# Redesigning a Minibinder's Interface, One Mutant at a Time

The target is a DUF2867 domain-containing protein.

Target sequence: MLLIMKVISENIPNESLIKTTSKRVDYSDTYSTTNHLDSLEKITNMVFANFPNWIIILMKLRNTIVKIFDLKTQKPPDYNTDFKVGGYVGFFKIYEIMNNEIILGADDKHLDFRVSVFNSQESTHNIKVSTIVQYNKRFGKVYMTIVKPFHRLIVKQVVRRAYKK

Starting binder: QEPDLTMNEIAQRAYRFVEELIKTGRATEDEAIAYFRVLIRQARRSPELDAEEAEDFAASLGNAMLVLYGPEAGRRLLQ

Backbone model:
Amino acid sequence: MLLIMKVISENIPNESLIKTTSKRVDYSDTYSTTNHLDSLEKITNMVFANFPNWIIILMKLRNTIVKIFDLKTQKPPDYNTDFKVGGYVGFFKIYEIMNNEIILGADDKHLDFRVSVFNSQESTHNIKVSTIVQYNKRFGKVYMTIVKPFHRLIVKQVVRRAYKK
Amino acid sequence: QEPDLTMNEIAQRAYRFVEELIKTGRATEDEAIAYFRVLIRQARRSPELDAEEAEDFAASLGNAMLVLYGPEAGRRLLQ
Repeated sequence: MLLIMKVISENIPNESLIKTTSKRVDYSDTYSTTNHLDSLEKITNMVFANFPNWIIILMKLRNTIVKIFDLKTQKPPDYNTDFKVGGYVGFFKIYEIMNNEIILGADDKHLDFRVSVFNSQESTHNIKVSTIVQYNKRFGKVYMTIVKPFHRLIVKQVVRRAYKK
Repeated sequence: QEPDLTMNEIAQRAYRFVEELIKTGRATEDEAIAYFRVLIRQARRSPELDAEEAEDFAASLGNAMLVLYGPEAGRRLLQ
């Protein structure tokens, strides 16, 4: 059996609970890779906490564009980096930790954002990184349209870097 | 002949250009388009990106143009 691609795009896993964390799914994507060697906690940190330098720079560019759009990027008052429900990995707050899935999120006046790292335990592409977005205001769709190509590039790149043969 | 840029160099140039533009307001829409097109061509040649990623980078810069100069500028960049 051949691994054709390190990262593929697919649908949200049917077994994922990510959709239960939002009232509505206005946008979603899922990128998956293979890693049977690392814990889900380590993979979550690989994807959301340990970025190549040019990805960090791309995030700064995105944040600059968002700032012009009158949005804030400050840390919340309850910020902590403990790996538990209520802790943070990067900007994302940990909402749920389960045996096969970790769900994180961030809420904004324009949109609510949920991400999951899910292990399907399939032989290939077992690690599924899903994103869902709920638009809170009419302008949330415009905001998401602006950030979407940044998001897809960043997520695909960081998911690829979580690949282990 | 100019050597190929790394994604680190491409991202840094894009970021610094946007910061300088916000700070000074000196670049015209046409000058920004010309500069970003160079970076997009470099991203399309980069071994660090696949074709879809290069187009997402291009679309990211198109959205930067949209925010800075309006939606027509974003479309013009990506023509």

All structures and outcomes here are computed by a structure prediction model; no binding has been measured in any assay.

## 1. Asp50Ile

What happens when the charged Asp50, in the loop before the binder's helix 3, becomes the greasy, branched Ile? Predicted affinity decreases sharply. In the starting design, Asp50 forms salt bridges with the target's Lys156 and Arg160. The mutant has no reliable predicted placement, so its new contacts can't be read. A likely reason is charge: Ile cannot pair with two positive residues. The starting design remains the best design so far.

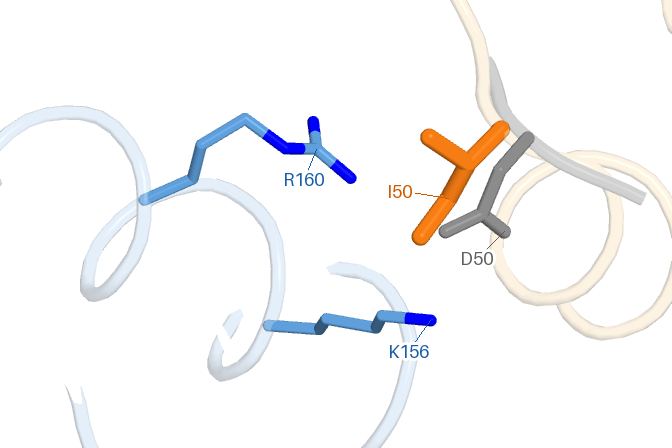
Asp50Ile laid onto the earlier design's pose, with the old side chain in gray, the new one in orange and the target's Lys156 and Arg160 in blue. These views use one predicted model apiece and draw its polar contacts as dashes; a bond that most other predictions lack is treated as absent in the text.

## 2. Asp56Glu + Leu61Arg

Can helix 3 of the binder take a longer acid at position 56 together with a positive charge at position 61? This mutant is predicted to bind far more weakly. Before the change, the binder's Asp56 rests against the target's Pro149 and forms a salt bridge with Arg152, while the binder's Leu61 only grazes the target's own Leu61. The model does not settle on a pose for the mutant. Glu keeps the charge of Asp, so one suspect is the long, charged Arg facing a greasy neighbor, but the two substitutions are not separated. Neither is kept.

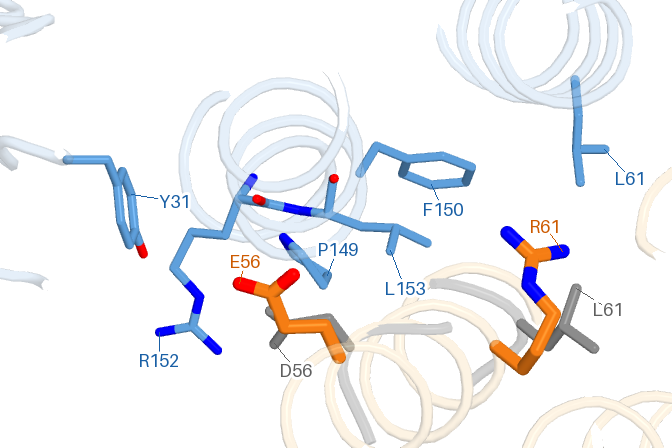
Asp56Glu and Leu61Arg laid onto the earlier design's pose, with the target's Tyr31, Leu61, Pro149, Phe150, Arg152 and Leu153.

## 3. Ile22Leu + Glu53Val

What if Ile22, near the end of helix 1, becomes Leu while Glu53, on helix 3, gives up its charge for Val? Predicted binding is greatly reduced. At the outset Glu53 is a busy residue: it lies against the target's Leu153, Lys156 and Gln157, hydrogen-bonds to Gln157 and forms a salt bridge with Arg160. Val53 keeps only the contact with Lys156. Leu22 touches the target's Ile65 instead of Ile68. The whole binder also shifts, and Asp50 and Glu52 both lose their salt bridges with Lys156. Losing a negative charge beside Lys156 and Arg160 probably hurts, though the pair can't be untangled. The best design so far is still the starting one.

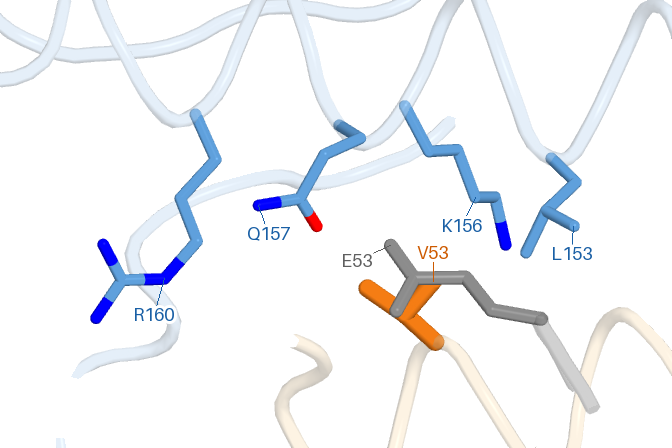
Glu53Val, with the target's Leu153, Lys156, Gln157 and Arg160.

## 4. Ala14Val

Does Ala14, a small residue on helix 1, have room to grow into Val? Apparently not: the substitution is predicted to be very harmful. Ala14 makes only slight contact with the target's Leu61, and the mutant yields no dependable pose. With so little contact to lose, the contacts alone don't explain the size of the drop. The added bulk of Val may be poorly tolerated here, but that is a guess. Ala14 stays.

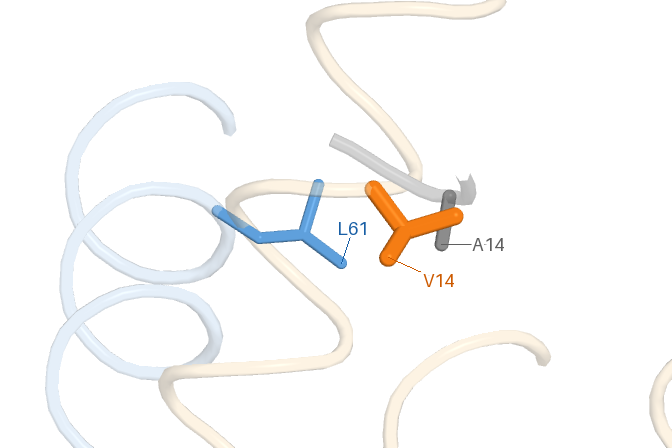
Ala14Val laid onto the earlier design's pose, with the target's Leu61.

## 5. Glu48Phe + Asp50Tyr

How does the loop before helix 3 fare with two aromatic residues in place of two acids? Predicted affinity falls steeply. In the best design so far, the backbone of Glu48 hydrogen-bonds to the target's Gln157, and Asp50 holds its salt bridges with Lys156 and Arg160. The mutant's interface cannot be modelled with confidence. Removing two negative charges near a positive patch is a plausible cause, and Asp50 has already proved sensitive alone, but this mutant does not divide the blame. Both acids are retained.

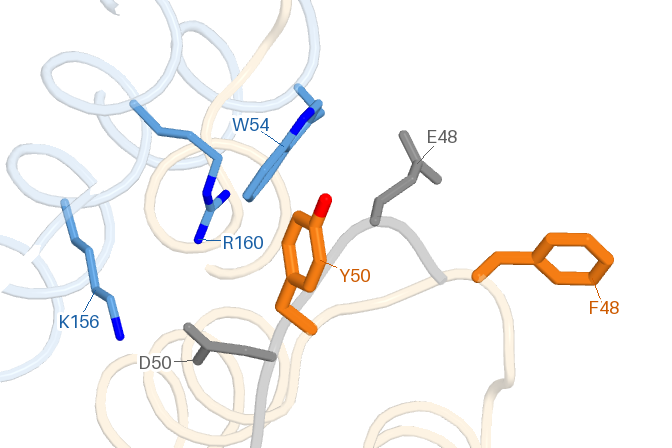
Glu48Phe and Asp50Tyr laid onto the earlier design's pose, with the target's Trp54, Lys156 and Arg160.

## 6. Ala11Lys + Glu53Gln

Suppose Ala11 on helix 1 becomes Lys and Glu53 on helix 3 becomes Gln, its uncharged look-alike. Is either tolerated? Not as a pair: the mutant is predicted to bind much more weakly. Ala11 normally nestles against the target's Trp54 and Ile57, and Glu53 makes the contacts described above. The new arrangement is too uncertain to interpret. A charged Lys suits a greasy surface poorly, and Gln cannot form Glu's salt bridge; either could contribute. The best design so far is unchanged.

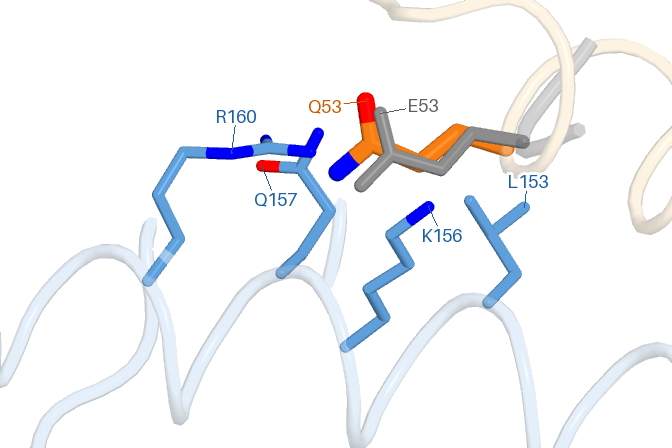
Glu53Gln laid onto the earlier design's pose, with the target's Leu153, Lys156, Gln157 and Arg160.

## 7. Ser60Ile

What does a greasy side chain do in place of the polar Ser60, midway along helix 3? Predicted affinity increases, and this mutant becomes the best design so far. The Ser60 side chain hydrogen-bonds to the backbone of the target's Phe150 and touches that residue. Ile60 gives up the hydrogen bond but lies against both Pro149 and Phe150. Elsewhere, Ala11 gains contact with Leu58, while Glu53 and Phe57 lose contact with Leu153. The likely benefit is a larger nonpolar surface against nonpolar neighbors. Ile60 is carried forward.

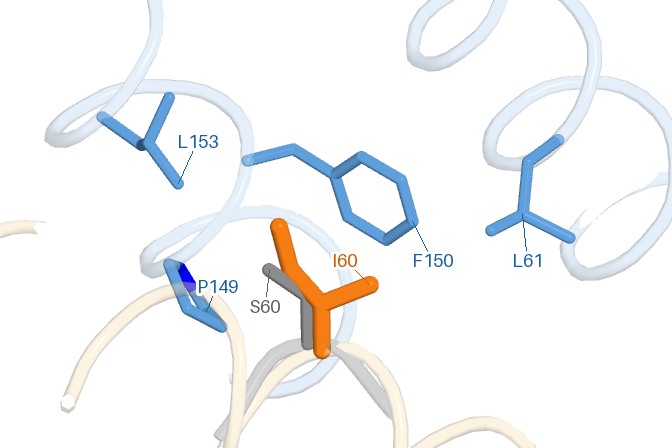
Ser60Ile, with the target's Leu61, Pro149, Phe150 and Leu153.

## 8. Leu61Ile

Next door, does it matter whether the binder's residue 61 is Leu or its isomer Ile? Hardly: predicted binding is essentially unchanged. Leu61 has no steady contact with the target in the best design so far, and Ile61 only brushes the target's Leu61. Swapping two nonpolar side chains of equal size at the fringe of the interface would be expected to change little. Leu61 is kept.

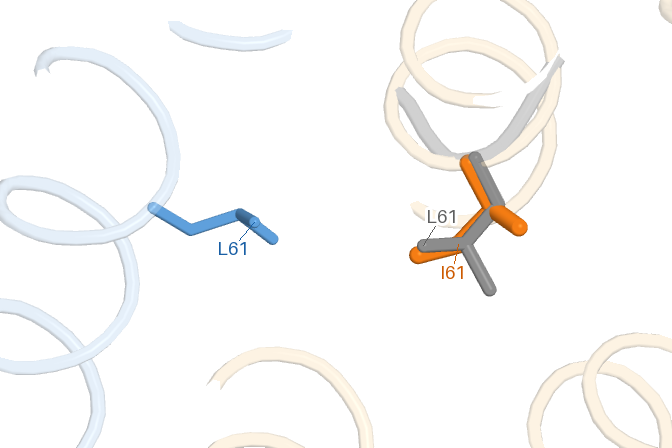
Leu61Ile in the binder, with the target's Leu61.

## 9. Gln12Tyr + Glu53Trp

Could two large aromatic residues, Tyr12 on helix 1 and Trp53 on helix 3, find more to hold? The prediction is strongly against it, with binding far weaker. Gln12 loses most of its contact with the target's Ile57 when it becomes Tyr. Trp53 touches Gln157 but has neither Glu53's hydrogen bond to that residue nor its salt bridge with Arg160. Nearby, Glu48 loses its backbone hydrogen bond to Gln157, and Asp50 loses both its salt bridges; Asp56 gains one with Lys156. The lost charge pairing is a reasonable explanation, but the mutant doesn't say which substitution matters more. The Ile60 design remains the best design so far.

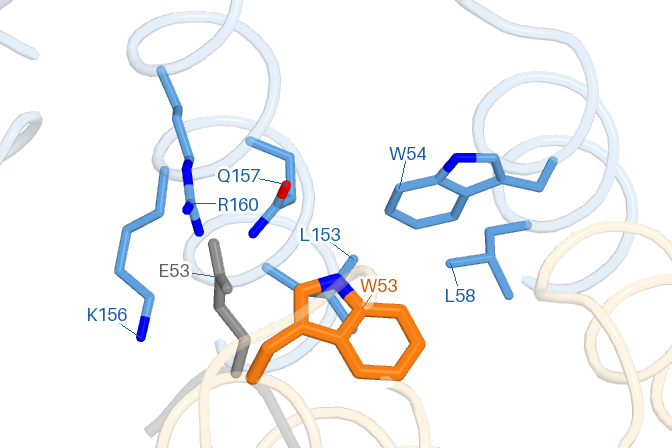
Glu53Trp, with the target's Trp54, Leu58, Leu153, Lys156, Gln157 and Arg160.

## 10. Glu53Gly + Ile60Leu

What if Glu53 is stripped to Gly while Ile60 changes to its isomer Leu? The pair is predicted to be harmful. Gly53 makes only a faint contact with the target's Leu153, in place of Glu53's contacts with Lys156, Gln157 and Arg160. Leu60, by contrast, still touches Pro149 and Phe150, as Ile60 does. Glu48's backbone hydrogen bond to Gln157 and Asp56's contact with Pro149 also disappear. The contacts point toward the missing side chain at 53, but don't prove it. Both substitutions are dropped.

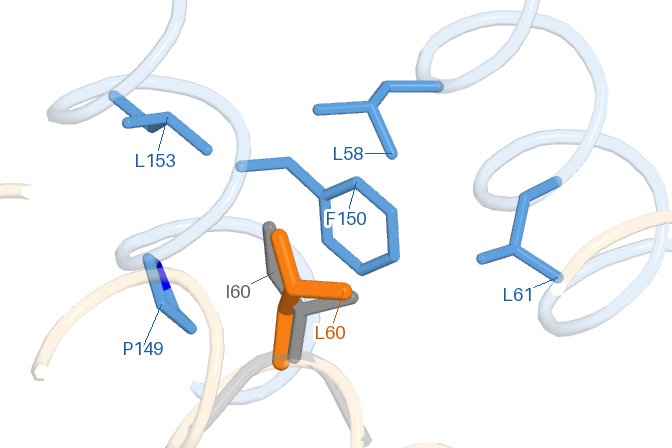
Ile60Leu, with the target's Leu58, Leu61, Pro149, Phe150 and Leu153.

## 11. Glu53Gln + Ala64Gly

Gln returns at position 53, this time alongside Ala64Gly farther down helix 3. Does the new partner make it acceptable? No, predicted binding is still reduced. Gln53 is well occupied: it hydrogen-bonds to Gln157, Arg160 and the backbone of Leu153, and rests against Leu153 and Lys156. What it lacks is the charge for a salt bridge with Arg160. Gly64 loses most of Ala64's contact with the target's Ile65, and Glu48's backbone hydrogen bond is gone too. Lost charge and lost nonpolar contact may both count. The best design so far stands.

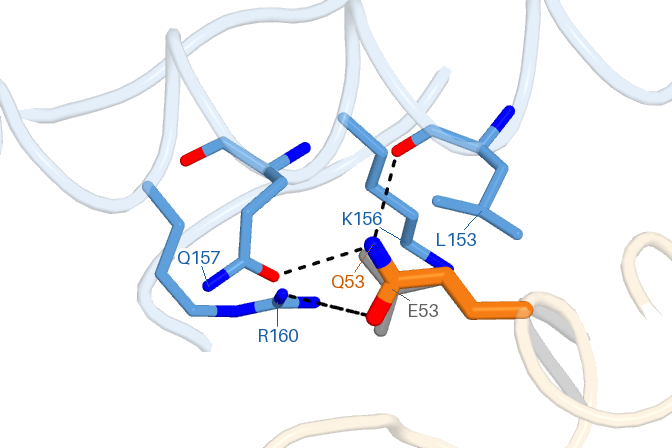
Glu53Gln, with the target's Leu153, Lys156, Gln157 and Arg160.

## 12. Ile60Leu + Val67Phe

Leu60 also gets another hearing, now with Val67, toward the end of helix 3, enlarged to Phe. How does this pair do? It is predicted to bind more tightly, and it becomes the best design so far. Leu60 keeps contact with the target's Pro149 and Phe150 and adds Leu58. Phe67 touches Ile65 but no longer Ile68 or Phe69, which Val67 reaches. Phe57 regains contact with Leu153. The fuller nonpolar contact around Leu60 may help, but the credit belongs to the pair. Both substitutions are carried forward.

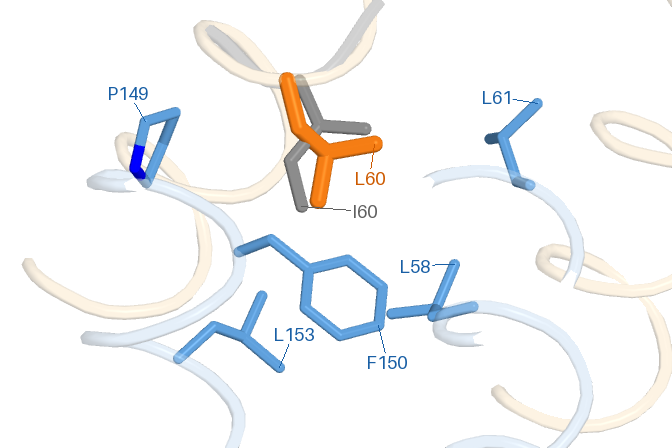
Ile60Leu, with the target's Leu58, Leu61, Pro149, Phe150 and Leu153.

## 13. Tyr15Phe + Glu53Asp

Can Tyr15 on helix 1 lose its hydroxyl, and Glu53 one carbon of its length? Together, these changes lower predicted affinity. Phe15 touches the same target residues as Tyr15: Ile57, Lys60 and Leu61. Asp53 even keeps the hydrogen bond to Gln157 and forms salt bridges with Lys156 and Arg160. Asn8, however, loses its hydrogen bond to the target's Asn53. Nothing in these contacts clearly explains the decline. Tyr15 and Glu53 stay.

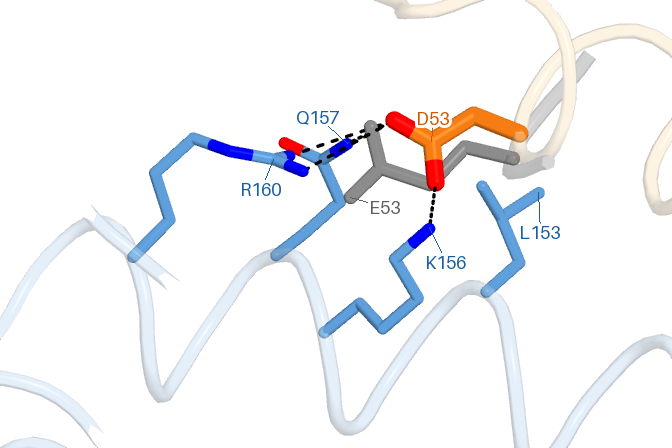
Glu53Asp, with the target's Leu153, Lys156, Gln157 and Arg160.

## 14. Glu52Asp

Is the same shortening tolerated one position earlier, at Glu52 near the start of helix 3? Here it is predicted to be harmless, with no real gain or loss. Glu52 forms salt bridges with the target's Arg152 and Lys156; Asp52 keeps only the one with Lys156. Retaining the negative charge may be what matters most here. With no improvement, Glu52 remains.

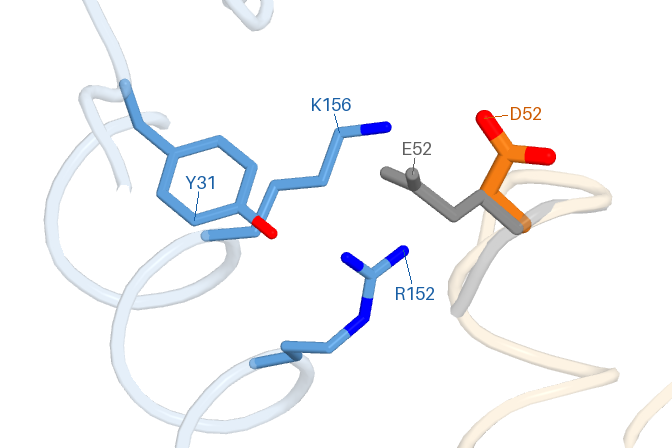
Glu52Asp, with the target's Tyr31, Arg152 and Lys156.

## 15. Tyr15Glu + Ala51Pro

How about a charged Glu in place of the aromatic Tyr15, with Pro replacing Ala51 at the beginning of helix 3? Predicted binding stays about the same. Glu15 gives up contact with the target's Leu61 but still touches Ile57 and Lys60, and it gains a salt bridge with Lys60. Pro51 makes only glancing contact with the target's Ile4, where Ala51 has no steady contact. The new charge pair may offset the lost nonpolar contact. The best design so far does not change.

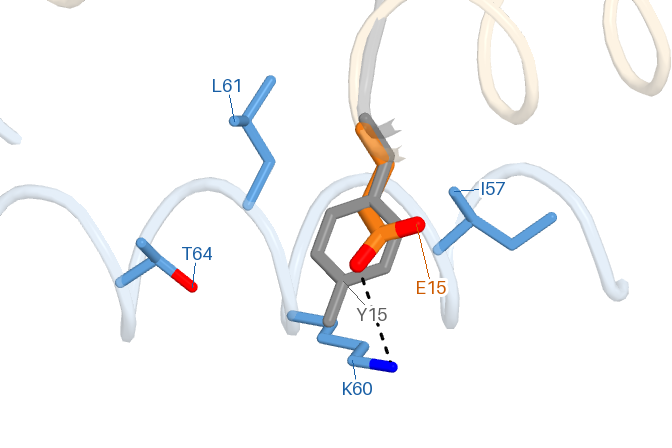
Tyr15Glu, with the target's Ile57, Lys60, Leu61 and Thr64.

## 16. Glu53Leu

What does position 53 do when Glu becomes Leu and nothing else changes? The mutant is predicted to bind far more weakly. Leu53 does touch the target's Leu153, Lys156 and Arg160, but it has no hydrogen bond to Gln157 and no salt bridge with Arg160. Asn8, Gln12 and Glu48 lose contacts as well, despite a few gains elsewhere. Nonpolar contact seems unable to replace a negative charge beside these positive residues. Glu53 stays.

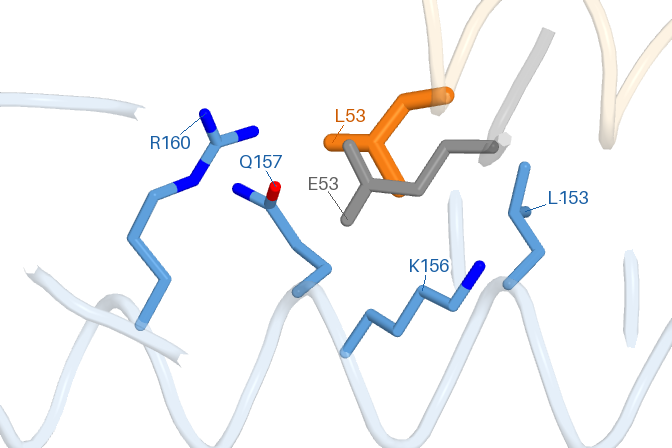
Glu53Leu, with the target's Leu153, Lys156, Gln157 and Arg160.

## The design that comes out ahead

The overall best is the mutant from the twelfth trial, which differs from the starting design by Ser60Leu + Val67Phe. Its predicted affinity is far higher than that of the starting design.

Final binder: QEPDLTMNEIAQRAYRFVEELIKTGRATEDEAIAYFRVLIRQARRSPELDAEEAEDFAALLGNAMLFLYGPEAGRRLLQ

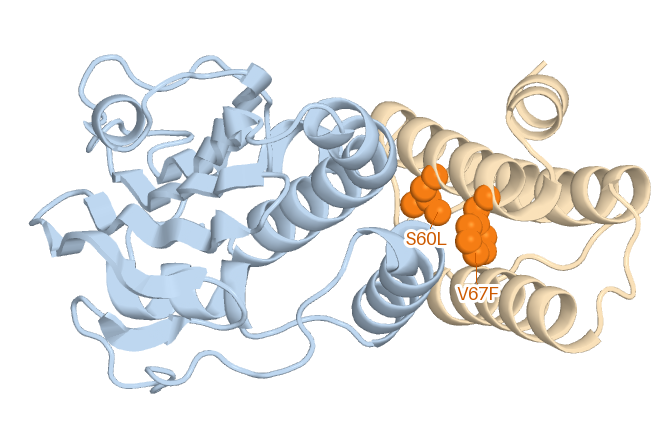
The whole final complex, with the target in pale blue, the binder in pale orange and the side chains that differ from the start as orange spheres.

## What this target wants from a binder

The predictions favor negative charge facing the target's Arg152, Lys156 and Arg160. Asp50 and Glu53 carry much of this role: each is predicted to be very sensitive when replaced alone by a nonpolar residue. At 53, every replacement tried comes out worse, including Gln and Asp, though only Leu was tested there without a partner. Glu is therefore the safest choice at that position. Position 52 accepts either acid.

Beside Pro149 and Phe150, the predictions favor a nonpolar side chain at 60. Ile beats Ser on its own; Leu succeeds with Phe67 but not with Gly53, so its separate value is unsettled. The same holds for Phe67.

On helix 1, small Ala14 is best left alone, and Ala11 suits the greasy surface around Trp54 and Ile57, though Lys11 was tried only in a pair. Position 15 looks more forgiving, since Glu was tolerated there alongside Pro51. The main things to avoid are trading the key acids for nonpolar or aromatic residues and adding bulk at position 14.